The target is a CheW-like domain-containing protein from Rheinheimera. The site is built around a largely hydrophobic strand, with neighboring strands, loops and a short stretch of helix completing the surface.

Target sequence: MDQLHVLPFSLNQHQLAIPLAEVVKVLPALLWTPLPGAPGTVDGVINIQGMPLVQINLARCFGWPAPPLQLWRPLLWLQLKRRQVLIPVDQVGPVLCFDAAALLINSDPQINSNLLKGVICTETGVLLIQDIEQLLSDADESMLQAALQQAQLAHAAALVQP

Starting minibinder: SLRLEFDFSDPYDAQVLKILEEFEKKHGHKPSTYEDYVQALKEYSQAFINSGDDDDLFDPKKALKKSLEKQ

Co-folded model of the target and the binder:
Amino acid sequence: MDQLHVLPFSLNQHQLAIPLAEVVKVLPALLWTPLPGAPGTVDGVINIQGMPLVQINLARCFGWPAPPLQLWRPLLWLQLKRRQVLIPVDQVGPVLCFDAAALLINSDPQINSNLLKGVICTETGVLLIQDIEQLLSDADESMLQAALQQAQLAHAAALVQP
Amino acid sequence: SLRLEFDFSDPYDAQVLKILEEFEKKHGHKPSTYEDYVQALKEYSQAFINSGDDDDLFDPKKALKKSLEKQ
């Protein structure tokens, strides 16, 4: 009866997915700027008409090697409870639908279960279902708020001081 | 078995092609060098940052809804 729709994607040869309800859009790519003071899992920020979108390095969240530098990586635009974020990924697939009962506890000790809602076993392998609220801890969020405030003050000071 | 309802590789390709078409419109030639592709991305990023217009971006929720309505 309960259905789970997910947007699947690949990263570092892993197959992952995010619940569809948490996806705002998929972007082709964007250039971002570094954000001094941000957590180590954050690449930087893109400020769209005054709204900062924070780019999260999901591979670093898992402790995986950084993907090769690649122009035109798809960006997942996601809605977390506290903010919107961008996540670059290697490839995005079509929406999949599963019975919610198919969700299992991760048993792979190489994968941080705290970042997952669970896993789904498919004909092609294991699909890692992300718990995107775990990507930014309370401490990460505090660091981001401070870093964004400092960047805004520095920008304002530059406009006043030649 | 799971039935695939959407082919997101096509919508992603369409978005990239639009960006390259806008480069060609502005510069009078197709992008051909790595630097051209970097410039195309830079121009797209700046336009999106300035406008915030996301109406034409791929929206998988809308794609799913349209698929269900056709059935």

Target residues K25 to P28 form the center of the site, with L30, L31 and W72 toward one side and L7, L20 and V23 toward the other. The binder has three helices, and the loop between the second and third runs along the central strand. All structures and binding changes here come from a prediction model, not from measurement. Each design is made from the running best, initially the starting binder, and compared with it.

## Design 1: D54E

Basically, D54E pushes predicted binding nowhere. In the binder's loop, D54 forms a salt bridge with target K25, hydrogen-bonds to it through the backbone and rests against target W77. Glutamate, one carbon longer, keeps the salt bridge and the packing but loses the backbone bond, apparently at little cost. The mutation is not kept.

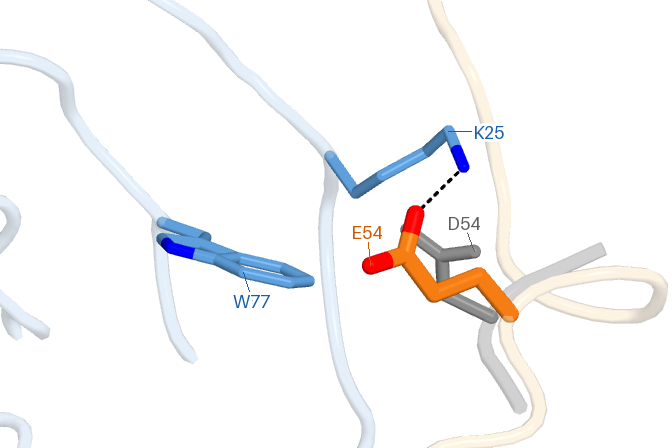
D54E beside target K25 and W77, with the old side chain in gray, the new one in orange and target residues in blue. Dashes in these pictures mark polar contacts in a single prediction; the text goes by what most predictions agree on, which may be fewer bonds.

## Design 2: L57W

Introducing L57W is predicted to lower binding. Binder L57, in the same loop, lies against target K25, L27 and W77. Tryptophan touches the same residues, but binder D54 loses both its links to K25, and binder I49 loses its backbone bond to target Q49. The large ring probably fits only by displacing its neighbors. Leucine stays.

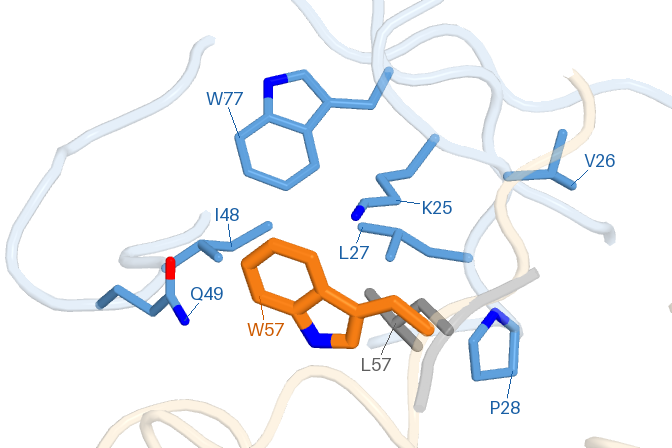
L57W among target K25, V26, L27, P28, I48, Q49 and W77.

## Design 3: Y37F and L57A

Y37F and L57A are evaluated together, and the predicted effect on binding is unfavorable. In binder helix 2, Y37 only grazes target L71 and W72, whereas phenylalanine settles against W72. Alanine at 57 still reaches target K25 but falls short of L27 and W77. That lost packing is a plausible cause, although the two mutations cannot be separated. Neither is kept.

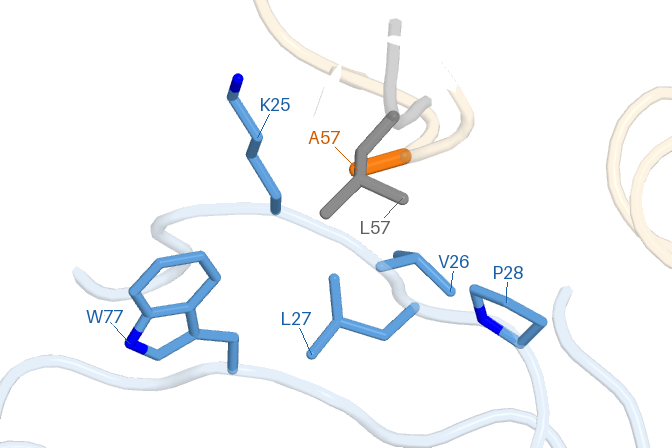
L57A with target K25, V26, L27, P28 and W77.

## Design 4: I19F

Swapping in I19F is expected to leave a weaker binder. I19, in binder helix 1, sits against target P28 and W72, and phenylalanine does too. Binder F6 gains contact with W72, but binder Y12, F48 and I49 lose contact with target P74, L27 and I46, respectively. The bulkier ring seems to shift how both helices sit, and isoleucine stays.

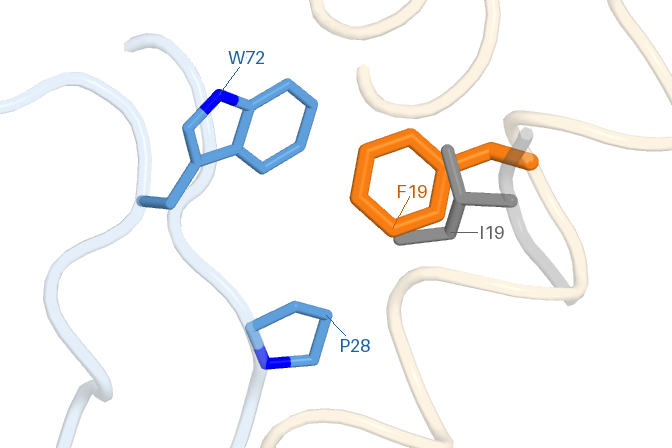
I19F next to target P28 and W72.

## Design 5: I19D

Predicted binding with I19D is likely worse than that of the running best. Aspartate hydrogen-bonds to target W72 but gives up the packing on W72 and P28, and the binder's backbone bonds from I49 and N50 to target Q49 disappear. A charge is costly to bury, and one hydrogen bond probably cannot pay for it. Both substitutions at 19 suggest a need for a medium-sized hydrophobic residue, so I19 remains.

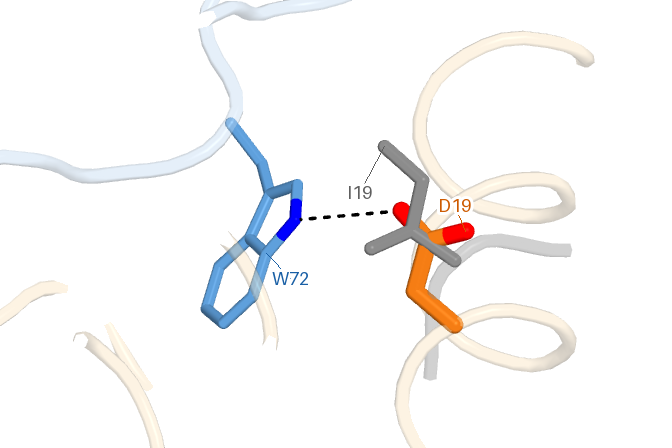
I19D near target W72, with the old binder laid onto the new pose.

## Design 6: D54Q

Introduced into this binder, D54Q is a neutral change for predicted binding. Uncharged glutamine replaces the salt bridge and backbone bond to target K25 with a hydrogen bond, and still rests on target W77. A negative charge at 54 therefore appears dispensable. The running best is unchanged.

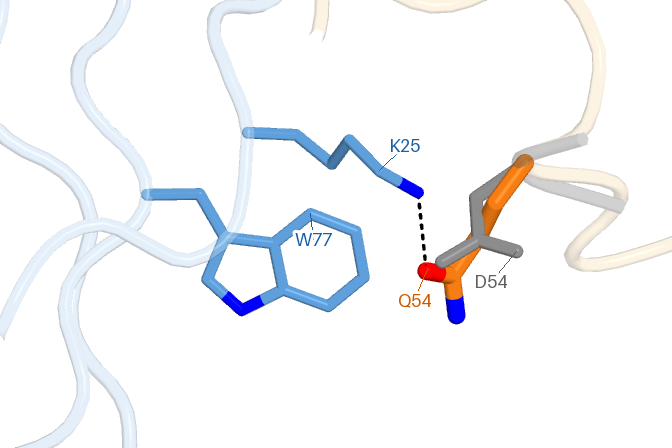
D54Q beside target K25 and W77.

## Design 7: L41R

Basically, L41R pushes predicted binding sharply upward. In binder helix 2, leucine touches target A29, L31 and W72. Arginine keeps W72, trades the other two for target L71, and hydrogen-bonds to the L71 backbone. Binder Y12 and Y44 also gain hydrogen bonds, to the target backbone at R73 and P28, while binder L57 slips off target W77.

Arginine probably suits this spot because its long stem can lie against a tryptophan ring while its tip reaches exposed backbone oxygens. This design becomes the running best.

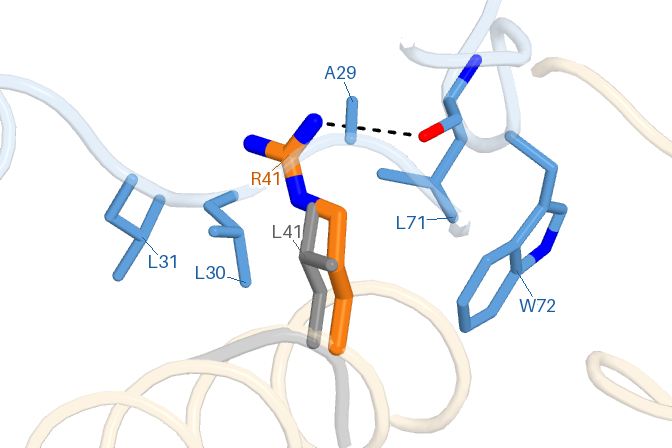
L41R among target A29, L30, L31, L71 and W72.

## Design 8: L2D and D54N

Introducing L2D and D54N is predicted to leave binding about the same. Near the binder's N-terminus, L2 now only brushes target L71, whereas aspartate lies against target Q70 and L71 and hydrogen-bonds to the L71 backbone. Asparagine at 54 has no lasting contact with the target. The gain and loss may cancel, or both may be minor. Neither mutation is kept.

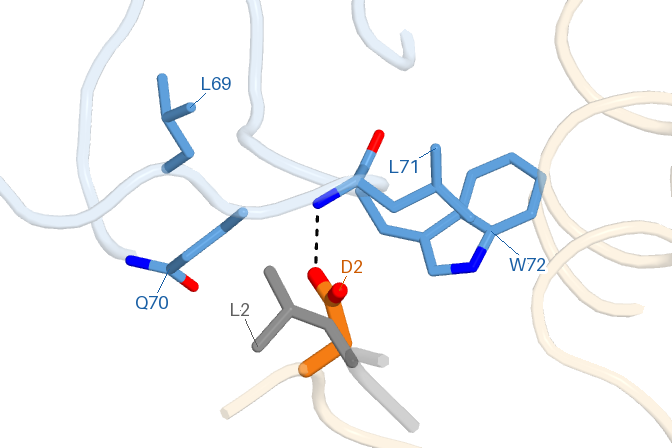
L2D near target L69, Q70, L71 and W72.

## Design 9: S67Q

S67Q is evaluated, and the predicted effect on binding is neutral. Position 67 lies in binder helix 3, where neither serine nor glutamine makes consistent contact with the target. An exchange of polar residues away from the interface has little to act on, and serine stays.

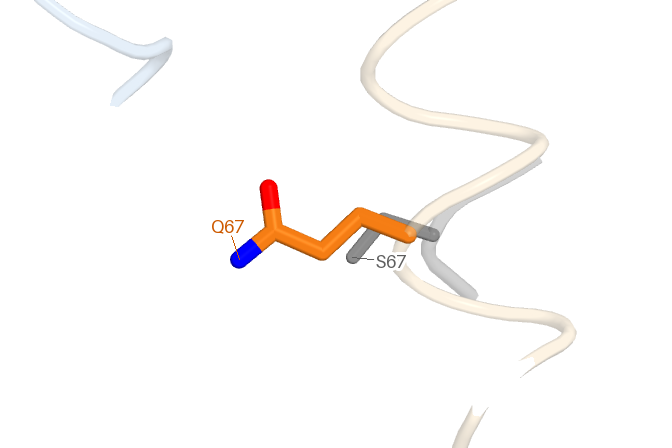
S67Q, with no target residue close enough to be drawn.

## Design 10: R41G

Swapping in R41G is expected to leave a weaker binder. Glycine loses the packing and hydrogen bond at target L71 and hardly reaches target W72. Binder Y37 gains contact with W72, but binder Y12 loses its bond to the target R73 backbone. This supports the inference that the arginine side chain itself matters, though glycine may also loosen the helix. R41 stays.

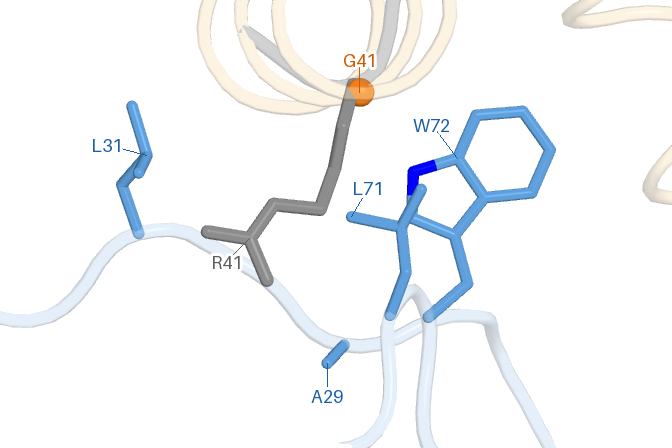
R41G with target A29, L31, L71 and W72.

## Design 11: Y37S

Predicted binding with Y37S is likely equal to that of the running best. Serine, like tyrosine, only skims target L71 and W72. Binder V38 picks up L71, while a few binder contacts with target L27 and P28 drop away. The ring at 37 seems to add little to the interface, and the mutation is not adopted.

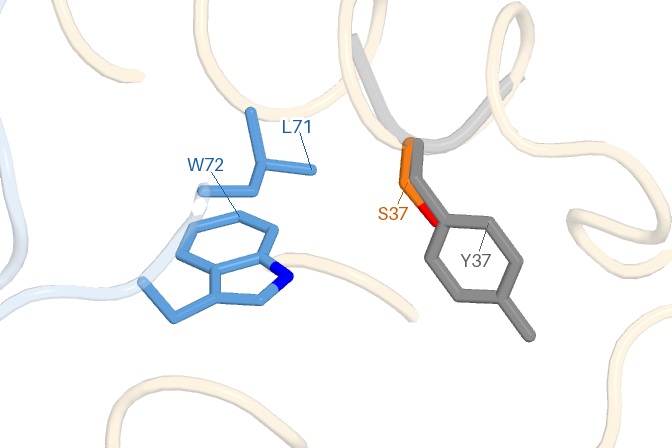
Y37S near target L71 and W72.

## Design 12: L57F

Introduced into this binder, L57F is a large setback for predicted binding. Leucine here contacts target K25 and L27, while phenylalanine shifts over to L27 and P28. Binder Q15 and Y44 lose their hydrogen bonds to the target backbone at V26 and P28. As with tryptophan, an aromatic ring seems to disturb the polar contacts around it. Leucine is retained.

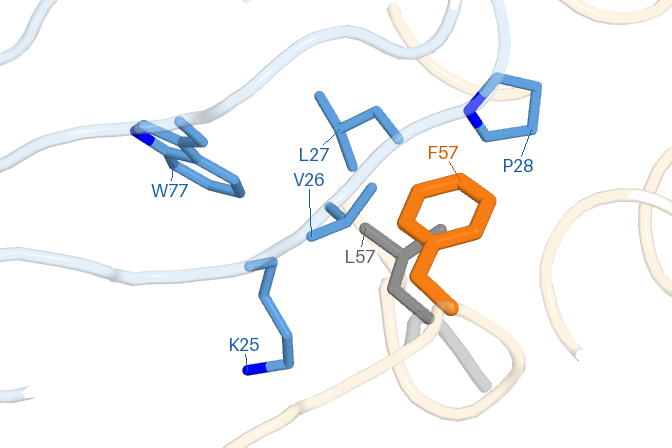
L57F among target K25, V26, L27, P28 and W77.

## Design 13: L57Q

Basically, L57Q pushes predicted binding steeply downward. Glutamine keeps contact with target K25 and L27 and adds a hydrogen bond to K25. However, binder Y44 loses its bond to target P28, and binder D54 leaves target W77. Since larger, smaller and polar replacements all appear in designs that fare worse, this position probably needs both the shape and the hydrophobicity of leucine, which stays.

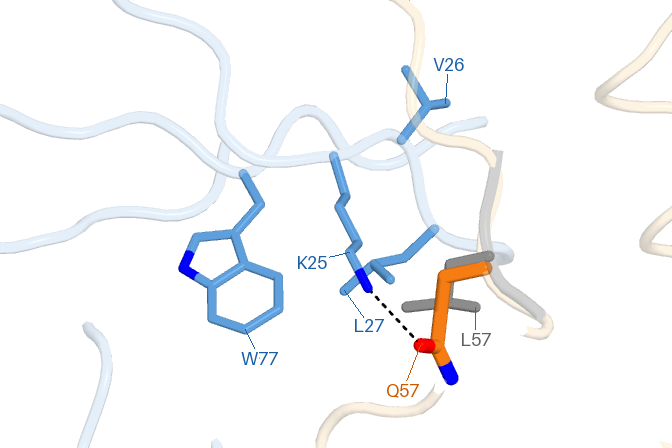
L57Q with target K25, V26, L27 and W77.

## Design 14: P60E

Introducing P60E is predicted to lower binding greatly. At the start of binder helix 3, proline nestles among target L7, L20, V23 and V26. Glutamate keeps only V26, and binder Q15 loses its hold on target V26 and P28. A flexible, charged side chain is likely a poor match for this hydrophobic pocket, and proline's rigidity may also help position the helix. P60 remains.

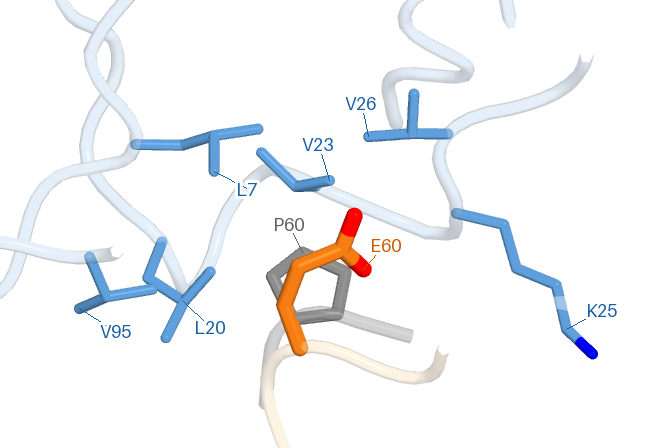
P60E among target L7, L20, V23, K25, V26 and V95.

## Design 15: Y37W and F48L

Y37W and F48L are evaluated together, and the predicted effect on binding is neutral. Tryptophan at 37 makes fuller contact with target L71 and W72. Further along helix 2, F48 spans target L27, L30 and I48, whereas leucine reaches only L30. One mutation may offset the other, so this does not show that F48 is dispensable. Neither is carried forward.

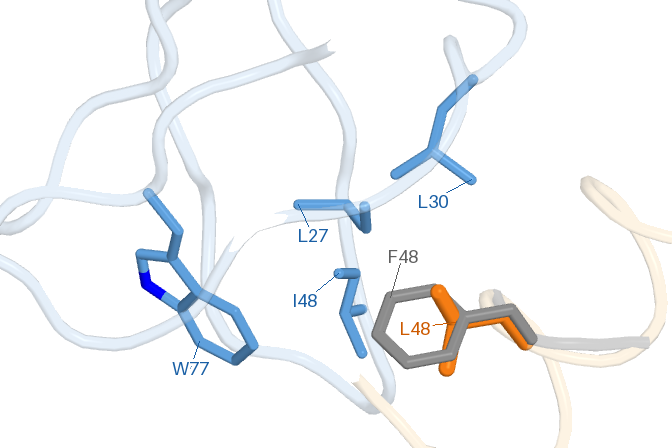
F48L beside target L27, L30, I48 and W77.

## Design 16: Y37I

Swapping in Y37I is expected to leave a weaker binder. Isoleucine rests more firmly on target L71 and W72 than tyrosine does, while binder Y12 loses target L27 and binder Y44 loses its bond to target P28. Those same losses accompany the neutral Y37S, so the contacts do not explain the difference. Tyrosine stays.

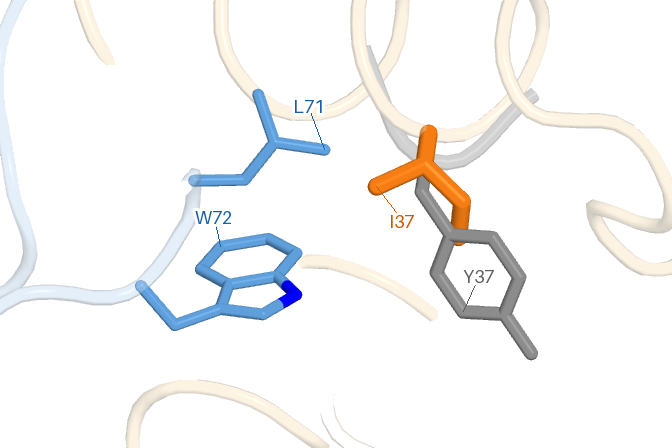
Y37I next to target L71 and W72.

## Design 17: V16I and F58Y

Predicted binding with V16I and F58Y is likely better than that of the running best. In binder helix 1, isoleucine at 16 lies against target W72, as valine does. In the loop, tyrosine at 58 preserves both the packing on target V26 and the backbone-to-backbone hydrogen bond with it. The unchanged contacts do not explain the gain, and neither mutation can be credited alone. Both enter the running best.

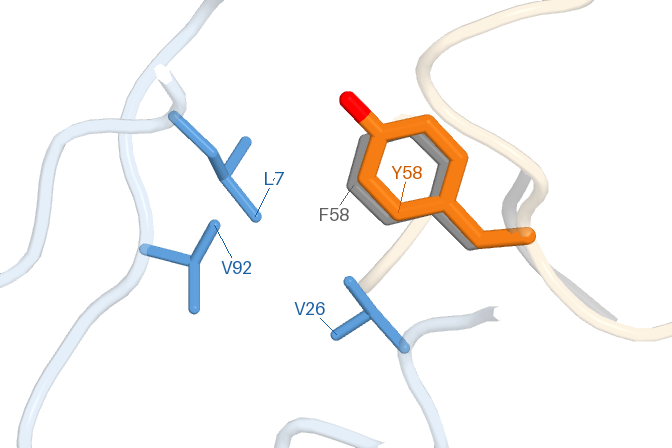
F58Y with target L7, V26 and V92.

## Design 18: D54P

Introduced into this binder, D54P is an improvement for predicted binding. Proline keeps the backbone bond to target K25 and the packing on W77, and adds contact with target Q49. The salt bridge to K25 passes to binder D59. Binder Y12 and I16 gain target V92 and P28, while binder R41 and I49 lose their hydrogen bonds to target L71 and Q49.

Glutamate and glutamine are neutral at 54, so simply changing the charge is an unlikely explanation. Proline may instead hold the loop in a shape that fits the target. This design becomes the running best.

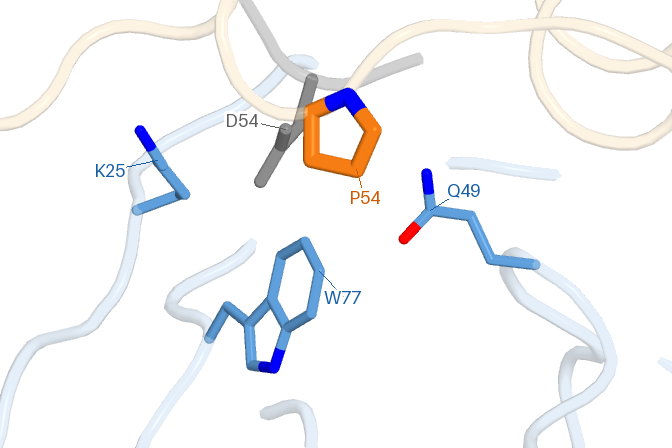
D54P among target K25, Q49 and W77.

## Design 19: S51D

Basically, S51D leaves predicted binding where it is. By now, S51 in the binder's loop has no persistent contact with the target, and aspartate makes none either. The added charge probably sits in solvent, and the mutation is not kept.

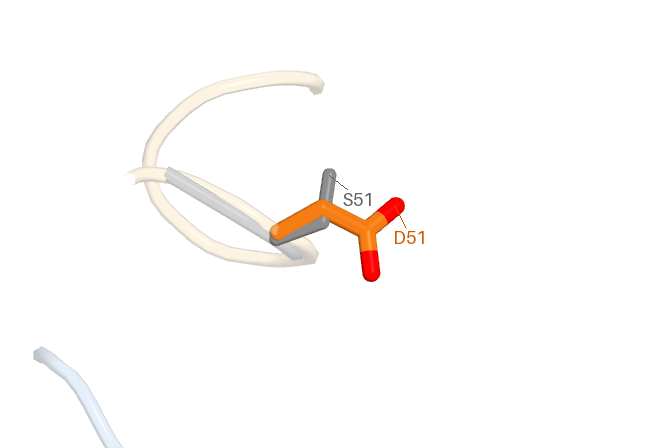
S51D, with no target residue near enough to be shown.

## What the predictions favor

The best design overall is design 18, which carries V16I, L41R, D54P and F58Y. It is predicted to bind far better than the starting binder, and its interface is modelled with confidence.

Final sequence: SLRLEFDFSDPYDAQILKILEEFEKKHGHKPSTYEDYVQARKEYSQAFINSGDPDDLYDPKKALKKSLEKQ

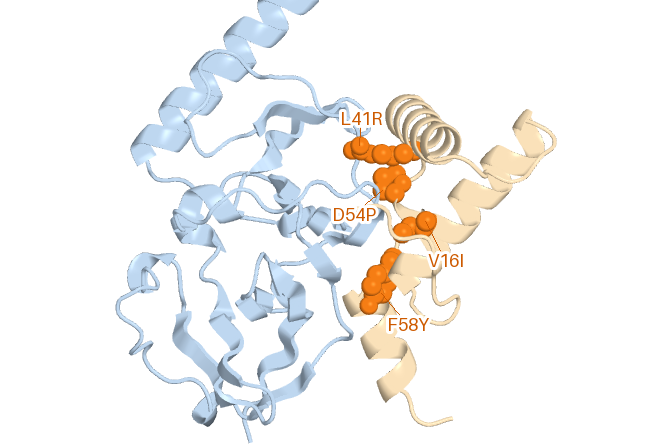
The final complex, with the target in pale blue, the binder in pale orange and the side chains that differ from the start as orange spheres.

The predictions favor a binder that covers the target's hydrophobic patches with closely fitted side chains and hydrogen-bonds to the exposed backbone between them. Target P28 and W72 take medium-sized aliphatic residues, here binder I16 and I19. Beside them, binder 41 favors arginine, the largest single predicted gain. In the final model it lies against target L71 and W72 and bonds to the backbone of target L30, so its reach may matter more than any one partner.

Along the central strand, binder Y12, Y44 and F48 supply aromatic cover, while binder Q15, Y44 and Y58 hydrogen-bond to the target backbone at V26 and P28. The loop favors leucine at 57, against target K25, L27 and W77, and proline at 54, with binder D59 pairing with the charge of K25. Proline at 60 fills the pocket formed by target L7, L20, V23 and V26.

The changes to avoid are aromatic rings or polar side chains at binder 19 and 57, a negative charge at 60, and glycine at 41. Binder 51 and 67 tolerate the polar substitutions tried, and extra packing at 37 brings no predicted gain. Above all, the predictions disfavor adding a hydrogen bond at the expense of a well-fitted hydrophobic side chain.